# Side-chain substitutions in a minibinder against flagellar FliJ

The target is the flagellar protein FliJ from Verrucomicrobiota.

Target sequence: MKKFRFPLRSVATVRSLAELRAREAFSKAVQVFVEAEQHLRAIRDRIRQFQEILLSDRGNAFRAGDQVSFLNALKQETINATKAEAEVAKARTALEAARQAWLEARRDVRVIENLETKAKQAYLHEVERENQLAMDDRASALAARHAKAS

Starting binder sequence: RPSRAERFARLLLDILESEVGYSRRRRRHGDESDDERSAAAVIDLIRAALRKGDVSASDLVQALARLMQAFQ

Predicted starting complex, target first:
Amino acid sequence: MKKFRFPLRSVATVRSLAELRAREAFSKAVQVFVEAEQHLRAIRDRIRQFQEILLSDRGNAFRAGDQVSFLNALKQETINATKAEAEVAKARTALEAARQAWLEARRDVRVIENLETKAKQAYLHEVERENQLAMDDRASALAARHAKAS
Amino acid sequence: RPSRAERFARLLLDILESEVGYSRRRRRHGDESDDERSAAAVIDLIRAALRKGDVSASDLVQALARLMQAFQ
Repeated sequence: MKKFRFPLRSVATVRSLAELRAREAFSKAVQVFVEAEQHLRAIRDRIRQFQEILLSDRGNAFRAGDQVSFLNALKQETINATKAEAEVAKARTALEAARQAWLEARRDVRVIENLETKAKQAYLHEVERENQLAMDDRASALAARHAKAS
Repeated sequence: RPSRAERFARLLLDILESEVGYSRRRRRHGDESDDERSAAAVIDLIRAALRKGDVSASDLVQALARLMQAFQ
């Protein structure tokens, strides 16, 4: 009786490694996207605070130099928001690409696992058939031996 | 109640901290520049000075604006 050997074992190992690497890349892409979104949200929150200060009539007036610096900082934050929006869009595209690559690698692993399951089932079916034939041969030999002794 | 200058100084600190922090997270381990480490330490000192009220908010605004221009 041959031991079970799965002929595609080395392919299964390579595919499992590729799926792990793709999952890690997907996880990193999620982190990049979340950080980009949080950065954009922070910029937008600051722009709202700049605008609230600008519209406020409370407290001390700005020094002239501080008024110029304030307007320049608000302008720069608006530019930074546009740059951050582009970074989010780039991160979203990379995230979707990484997600699809991982799902493909996972699918490839599942194909190999299914083939191994079918090969193992066929092997076990053959082992049971050979065991049954061996038991039938032993029963026939025992029956012949008892008939001779009697 | 915080003055306009105090609110502006706090926003400038938030901008500096956010940009330094985001830049650090985008870099790989071991790639942090000396400028980023120095900026983080300076941000901490300025935030403490603002909490204590030892320095006027308008003076802090001017110092922070100069610091931000140096990073450009």

Every structure and binding effect described here is a computational prediction, and none rests on experimental measurement.

## 1. A5→I

The first variant makes the substitution A5→I in helix 1 of the binder, where the alanine only grazes target F62. The change is predicted to stabilize the complex, and this variant becomes the current lead. The isoleucine rests against target F62 and D66, and binder S18 gains a hydrogen bond to target R46. The larger, branched side chain probably covers aromatic surface that a methyl group leaves exposed.

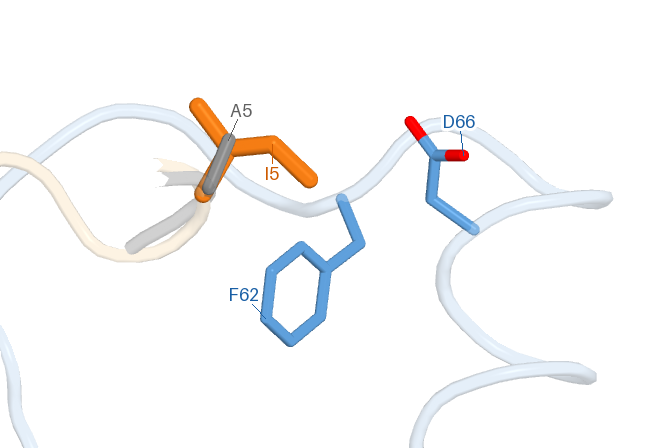
A5→I beside target F62 and D66, with the old side chain in gray, the new one in orange and target residues in blue. Each close-up shows one of several predicted models, with close polar atoms joined by dashes; only those that persist from model to model count as bonds in the text.

## 2. F8→D

Binder F8, also in helix 1, sits among target F50, F62, S69, F70 and A73. With F8→D, predicted binding is greatly reduced, and the variant is discarded. No reliable bound arrangement emerges. The likely cause is that a short, charged side chain neither fills this largely aromatic pocket nor tolerates burial in it.

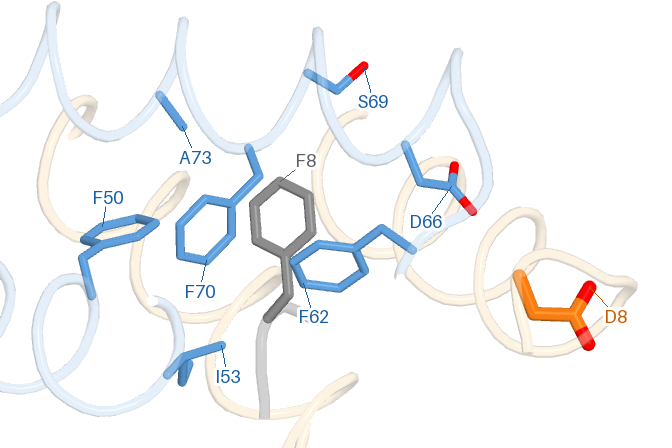
F8→D laid onto the earlier design's pose, with target F50, F62, S69, F70 and A73.

## 3. E19→H and Q72→T

E19→H replaces a helix 1 glutamate that hydrogen-bonds to target H39, while Q72→T changes the binder's last residue, which brushes target Q76. Predicted binding is improved, and both substitutions enter the current lead.

Binder H19 lies against target H39, I43 and N80 and hydrogen-bonds to E77, while binder T72 bonds to target N80. In helix 3, binder Q62 gains hydrogen bonds to target S69 and the G65 backbone, and binder M68 meets target A73. Histidine plausibly suits this mixed surface by offering both a flat ring and a hydrogen donor, although either substitution could account for the gain.

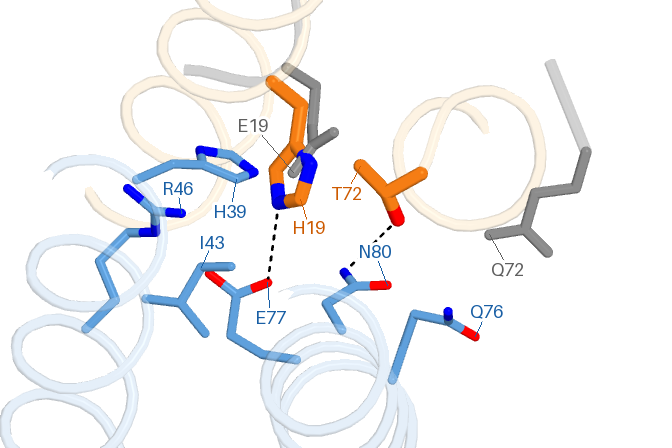
E19→H and Q72→T with target H39, I43, R46, Q76, E77 and N80.

## 4. I5→S and M68→Q

Two nonpolar binder residues become polar: I5→S at the contact with target F62 and D66, and M68→Q at the contact with target A73, Q76 and E77. Together they are predicted to destabilize the complex severely, so the current lead stands. Neither new residue maintains contact, the binder settles in a different position, and its F8 separates from target F62. Loss of hydrophobic contact on both helices is a reasonable explanation, though the share of each is unknown.

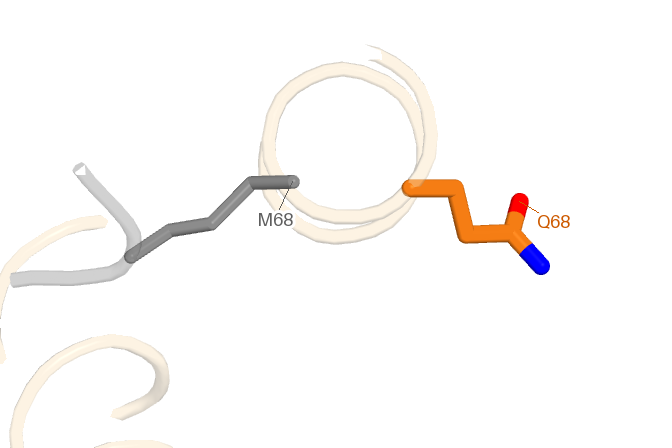
M68→Q with the old binder laid onto the new pose and no target residue close enough to be drawn.

## 5. V61→D

In helix 3, binder V61 makes only marginal contact with target D66. V61→D sharply reduces predicted binding and is not retained. The aspartate finds no lasting partner, and the binder loses its S18 bond to target R46 and its H19 contact with target H39. Repulsion from target D66, or disturbed packing within the binder, could explain why so light a contact matters.

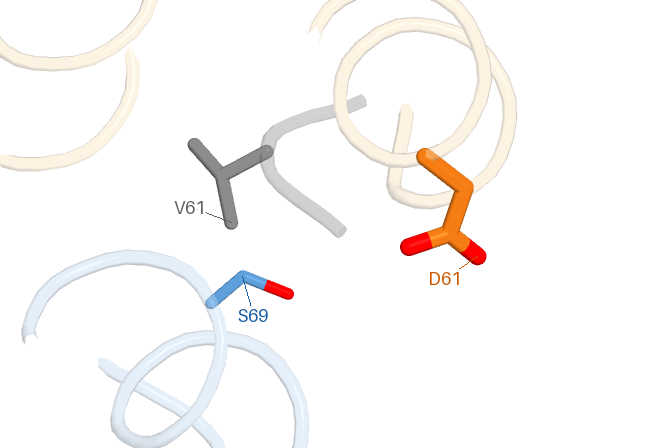
V61→D near target S69, with the old binder laid onto the new pose.

## 6. R4→E and Y22→F

R4→E reverses the charge of a binder residue that touches target I53 and F62 and hydrogen-bonds to the S56 backbone. Further along helix 1, Y22→F removes the hydroxyl from a ring lying against target E35, A36 and H39. The pair is predicted to destabilize the complex strongly, and neither is kept.

Binder E4 still reaches target I53 and F62 and bonds to S56, but it also meets the acidic D57. Binder F22 disengages, and binder H19 loses target H39 and E77. Either like-charge repulsion or the missing hydroxyl may be responsible.

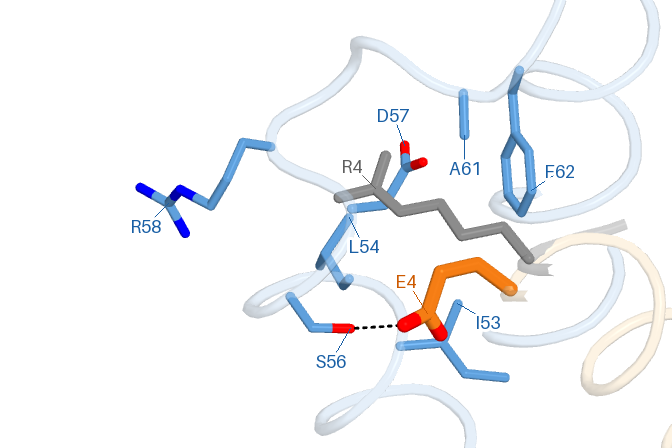
R4→E among target I53, S56, D57, R58 and F62.

## 7. Q62→H and A65→E

This variant combines Q62→H and A65→E in helix 3. The binder's glutamine hydrogen-bonds to target D66, S69 and the G65 backbone, and its alanine just reaches S69. Predicted binding is reduced, leaving the current lead in place. Binder H62 merely skims target D66, while binder E65 bonds to target S69, and binder H19 parts from target H39 and E77. The new bond may not repay the cost of bringing a carboxylate toward the region around target D66.

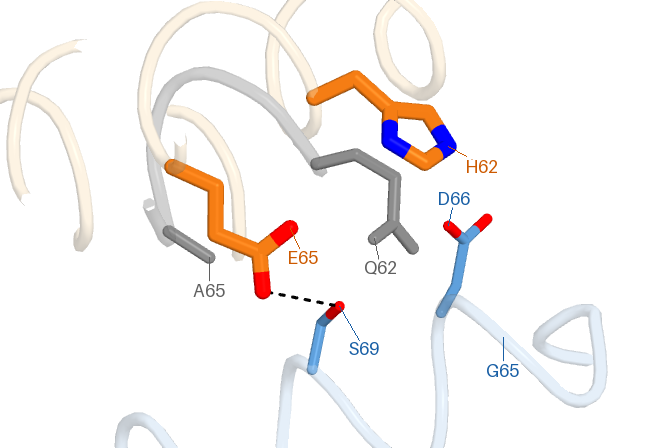
Q62→H and A65→E opposite target G65, D66 and S69.

## 8. R7→L and V61→T

Binder R7 leans on target I53, and binder V61 lies at the edge of target D66. Introducing R7→L and V61→T causes a large reduction in predicted binding, and the variant is set aside. The leucine keeps the I53 contact and the threonine meets target S69, but binder F8 loses target F62, and binder Q62 loses its bonds to target G65 and D66. Given the aspartate result, position 61 may disfavor polar groups, although removing the arginine could matter as much.

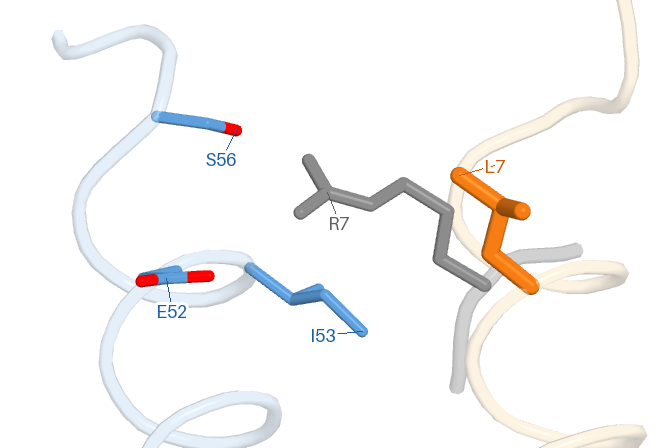
R7→L with target E52, I53 and S56.

## 9. F8→Y

F8→Y adds a hydroxyl to the binder ring enclosed by target F50, F62, S69, F70 and A73. This is predicted to destabilize the complex, though less than aspartate does, and phenylalanine is retained. The tyrosine hydrogen-bonds to target S69 and the backbone of S69 and F70, but it loses A73, and binder H19 loses target H39 and E77. Accommodating the hydroxyl probably displaces helix 1 enough to outweigh the added bonds.

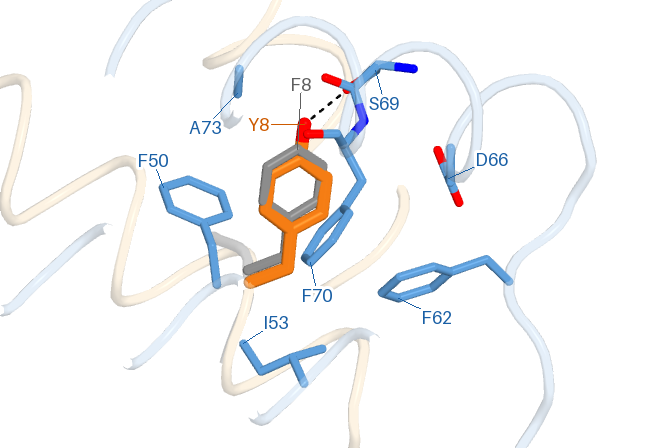
F8→Y among target F50, F62, S69, F70 and A73.

## 10. S18→G and M68→L

S18→G removes the binder side chain that hydrogen-bonds to target R46, and M68→L alters the one spanning target A73, Q76 and E77. The combination reduces predicted binding and is not carried forward. The glycine is only loosely associated with target H39, the leucine holds no persistent contact, and binder H19 loses target H39, E77 and N80. Leucine may lack the reach and flexibility of methionine, but this variant cannot separate that from the glycine's effect.

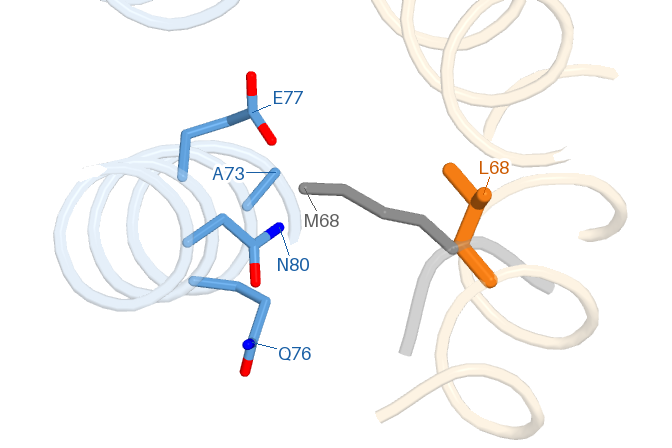
M68→L facing target A73, Q76, E77 and N80.

## 11. F8→N and D14→N

F8→N puts an amide in place of the binder ring that occupies the pocket of target F50, F62 and F70. D14→N neutralizes a helix 1 residue in slight contact with target R46. Predicted binding is drastically reduced, and the current lead is unchanged. No trustworthy docked structure is obtained. The resemblance to F8→D suggests that losing the ring is the main cause, even when its replacement is uncharged.

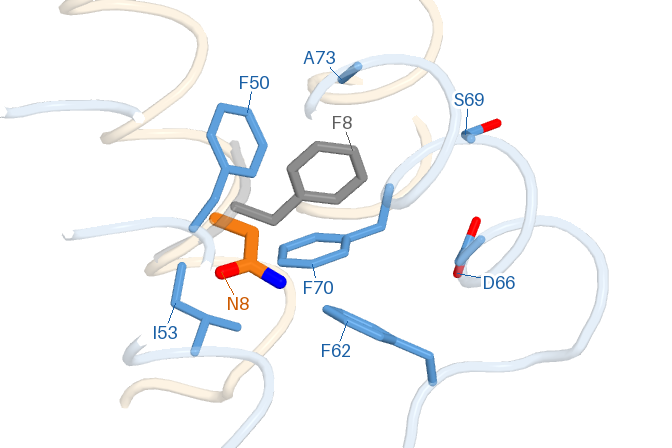
F8→N laid onto the earlier design's pose, with target F50, F62, S69, F70 and A73.

## 12. R1→Y, L11→R and L12→I

R1→Y removes a binder charge close to the like-charged target R58. L11→R replaces a leucine nestled against target R46, Q49 and F50, and L12→I reshapes one that grazes target A73. The variant is predicted to destabilize the complex greatly and is dropped. Its placement on the target is too uncertain to assign contacts. Arginine at position 11 is a plausible cause, since it would put positive charge beside target R46 and against F50, but it is not tested alone.

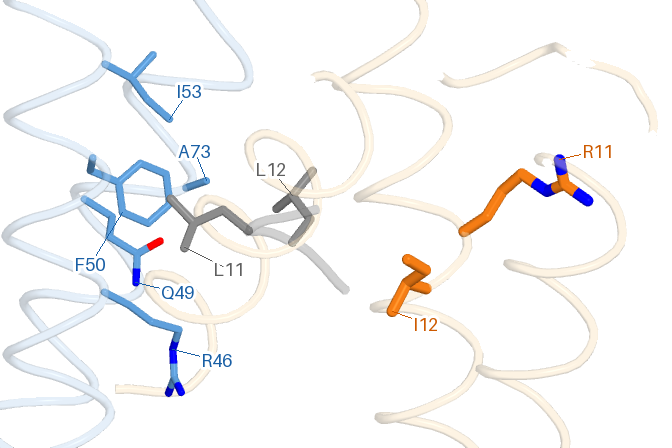
L11→R and L12→I laid onto the earlier design's pose, with target R46, Q49, F50, I53 and A73.

## 13. S18→G, R26→M and A65→V

S18→G again removes the binder's serine bond to target R46. It now accompanies R26→M, at a helix 1 position weakly touching target E35 and E87, and A65→V, at one weakly touching target S69. These substitutions are predicted to stabilize the complex, and all three pass into the current lead.

Binder M26 settles against target V32, binder V65 contacts target S69, and binder R25 forms a salt bridge with target E35. The glycine remains peripheral, and binder Q62 loses its hydrogen bonds. The added nonpolar contacts probably outweigh the lost polar ones, though no single substitution can be credited. The result also points toward M68→L as the liability in variant 10.

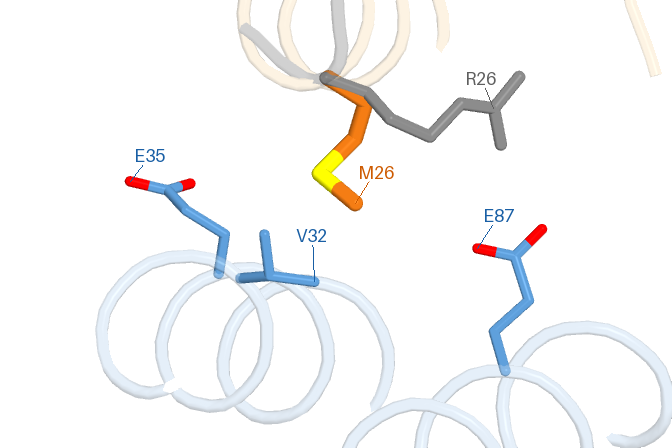
R26→M with target V32, E35 and E87.

## 14. Q62→A

Binder Q62 now only skirts target G65, D66 and S69. Q62→A leaves predicted binding essentially unchanged and is not adopted. The alanine retains a faint contact with target S69, suggesting that the glutamine contributes little in this background.

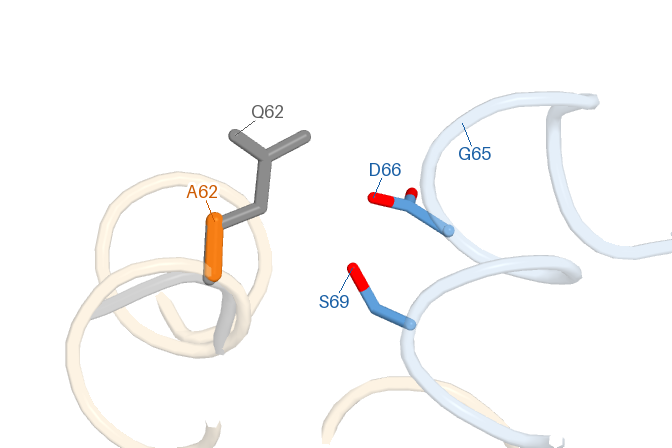
Q62→A opposite target G65, D66 and S69.

## 15. I5→A and R28→H

I5→A restores the original residue where the binder meets target F62 and D66, while R28→H changes a helix 1 position with no consistent target contact. Predicted binding is reduced, so the current lead remains. The alanine only grazes target F62, and the histidine stays out of the interface. This mirrors the first variant and supports the inference that position 5 benefits from hydrophobic bulk.

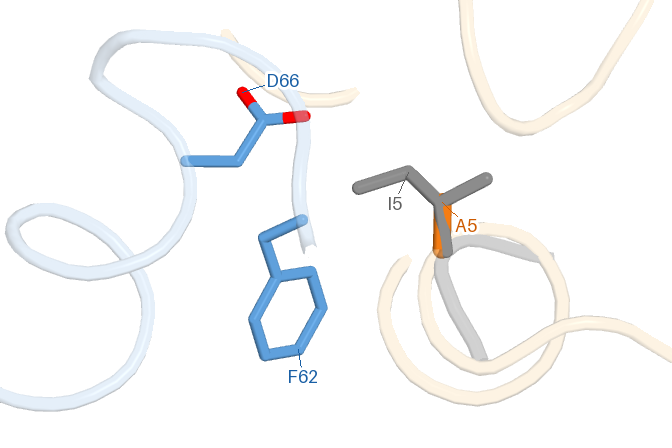
I5→A beside target F62 and D66.

## 16. L11→K, Y22→T and M68→Y

L11→K alters the binder's contact with target R46, Q49 and F50. Y22→T removes a ring that lies against target E35, A36 and H39 and now hydrogen-bonds to E87. M68→Y enlarges the residue facing target A73, Q76 and E77. A severe destabilization of the complex is predicted, and none is retained. No dependable binding geometry is found. Lysine may repeat the problem suspected for arginine at position 11, but disrupting either of the other sites could also suffice.

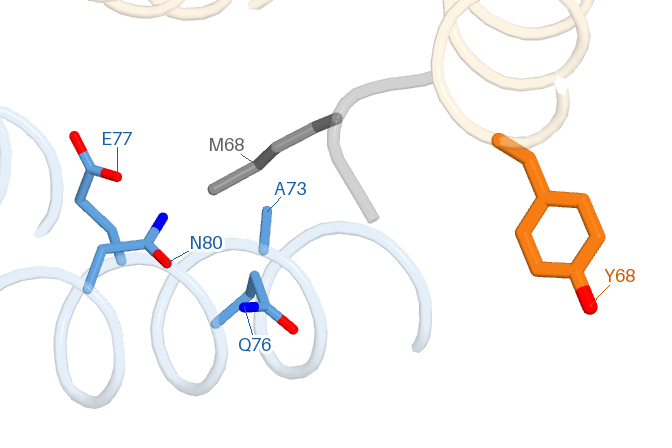
M68→Y laid onto the earlier design's pose, with target A73, Q76, E77 and N80.

## 17. D14→K

D14→K reverses the charge of a binder residue at the fringe of target R46. There is no appreciable change in predicted binding, and the current lead keeps its aspartate. The lysine hydrogen-bonds to target Q49, and binder L11 gains contact with target I53. An exposed bond may gain little over bonding with water, which would explain the tolerance for either charge.

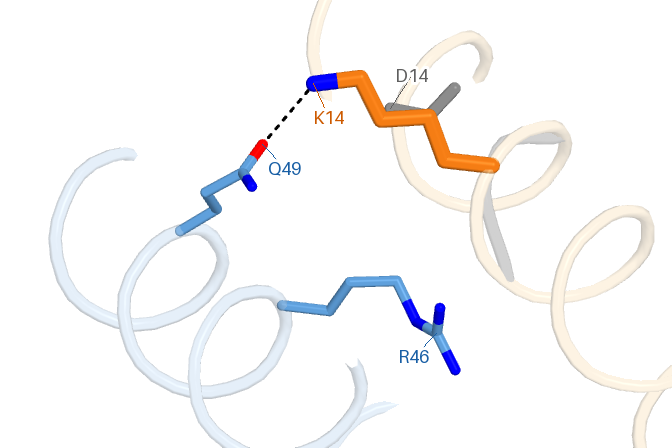
D14→K near target R46 and Q49.

## What the predictions favor

The best design overall is variant 13, which carries A5→I, S18→G, E19→H, R26→M, A65→V and Q72→T. Its interface is modelled with confidence, and its predicted binding is greatly improved over the starting design.

Final binder sequence: RPSRIERFARLLLDILEGHVGYSRRMRRHGDESDDERSAAAVIDLIRAALRKGDVSASDLVQALVRLMQAFT

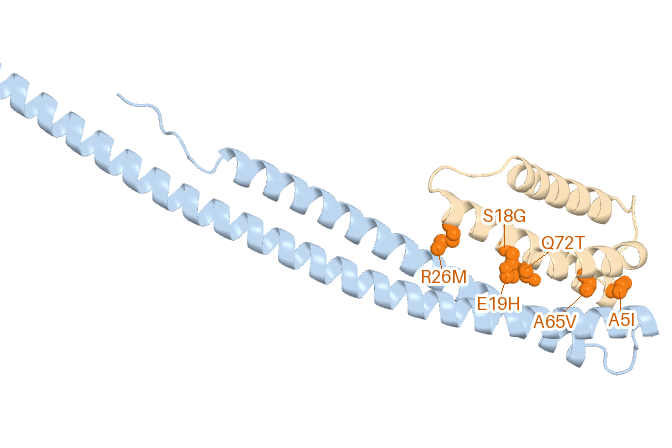
The final complex, with the target in pale blue, the binder in pale orange and side chains that differ from the start as orange spheres.

The predictions favor a hydrophobic stripe along binder helix 1. Position 8 is best served by phenylalanine against target F50, S69, F70 and A73, and position 5 by a bulky nonpolar residue such as isoleucine against target F62. Binder L11 and I15 continue the stripe over target F50 and R46, although L11 is changed only in combinations and I15 is never varied. Binder R4 and R7 flank it at target F62 and I53.

Further along, the favored side chains combine packing with polar bonding. Binder H19 contacts target H39, I43 and N80 and bonds to R46 and E77, while binder Y22 covers target E35, A36 and H39 and bonds to E87. Binder R25 pairs with target E35, and binder M26 covers target V32. Helix 3 does best with valine at 61 and 65 and methionine at 68, with the terminal T72 bonding to target Q76 and N80. Much of this evidence comes from combined substitutions, whereas single changes show that positions 14 and 62 have some latitude.

The predictions argue against polar replacements at binder position 8 and an acid at 61 and, less directly, against positive charge at 11 or replacing Y22 or M68. Additional hydrogen bonds do not by themselves improve predicted binding, and they are best sought where the hydrophobic contacts and the seating of binder H19 remain intact.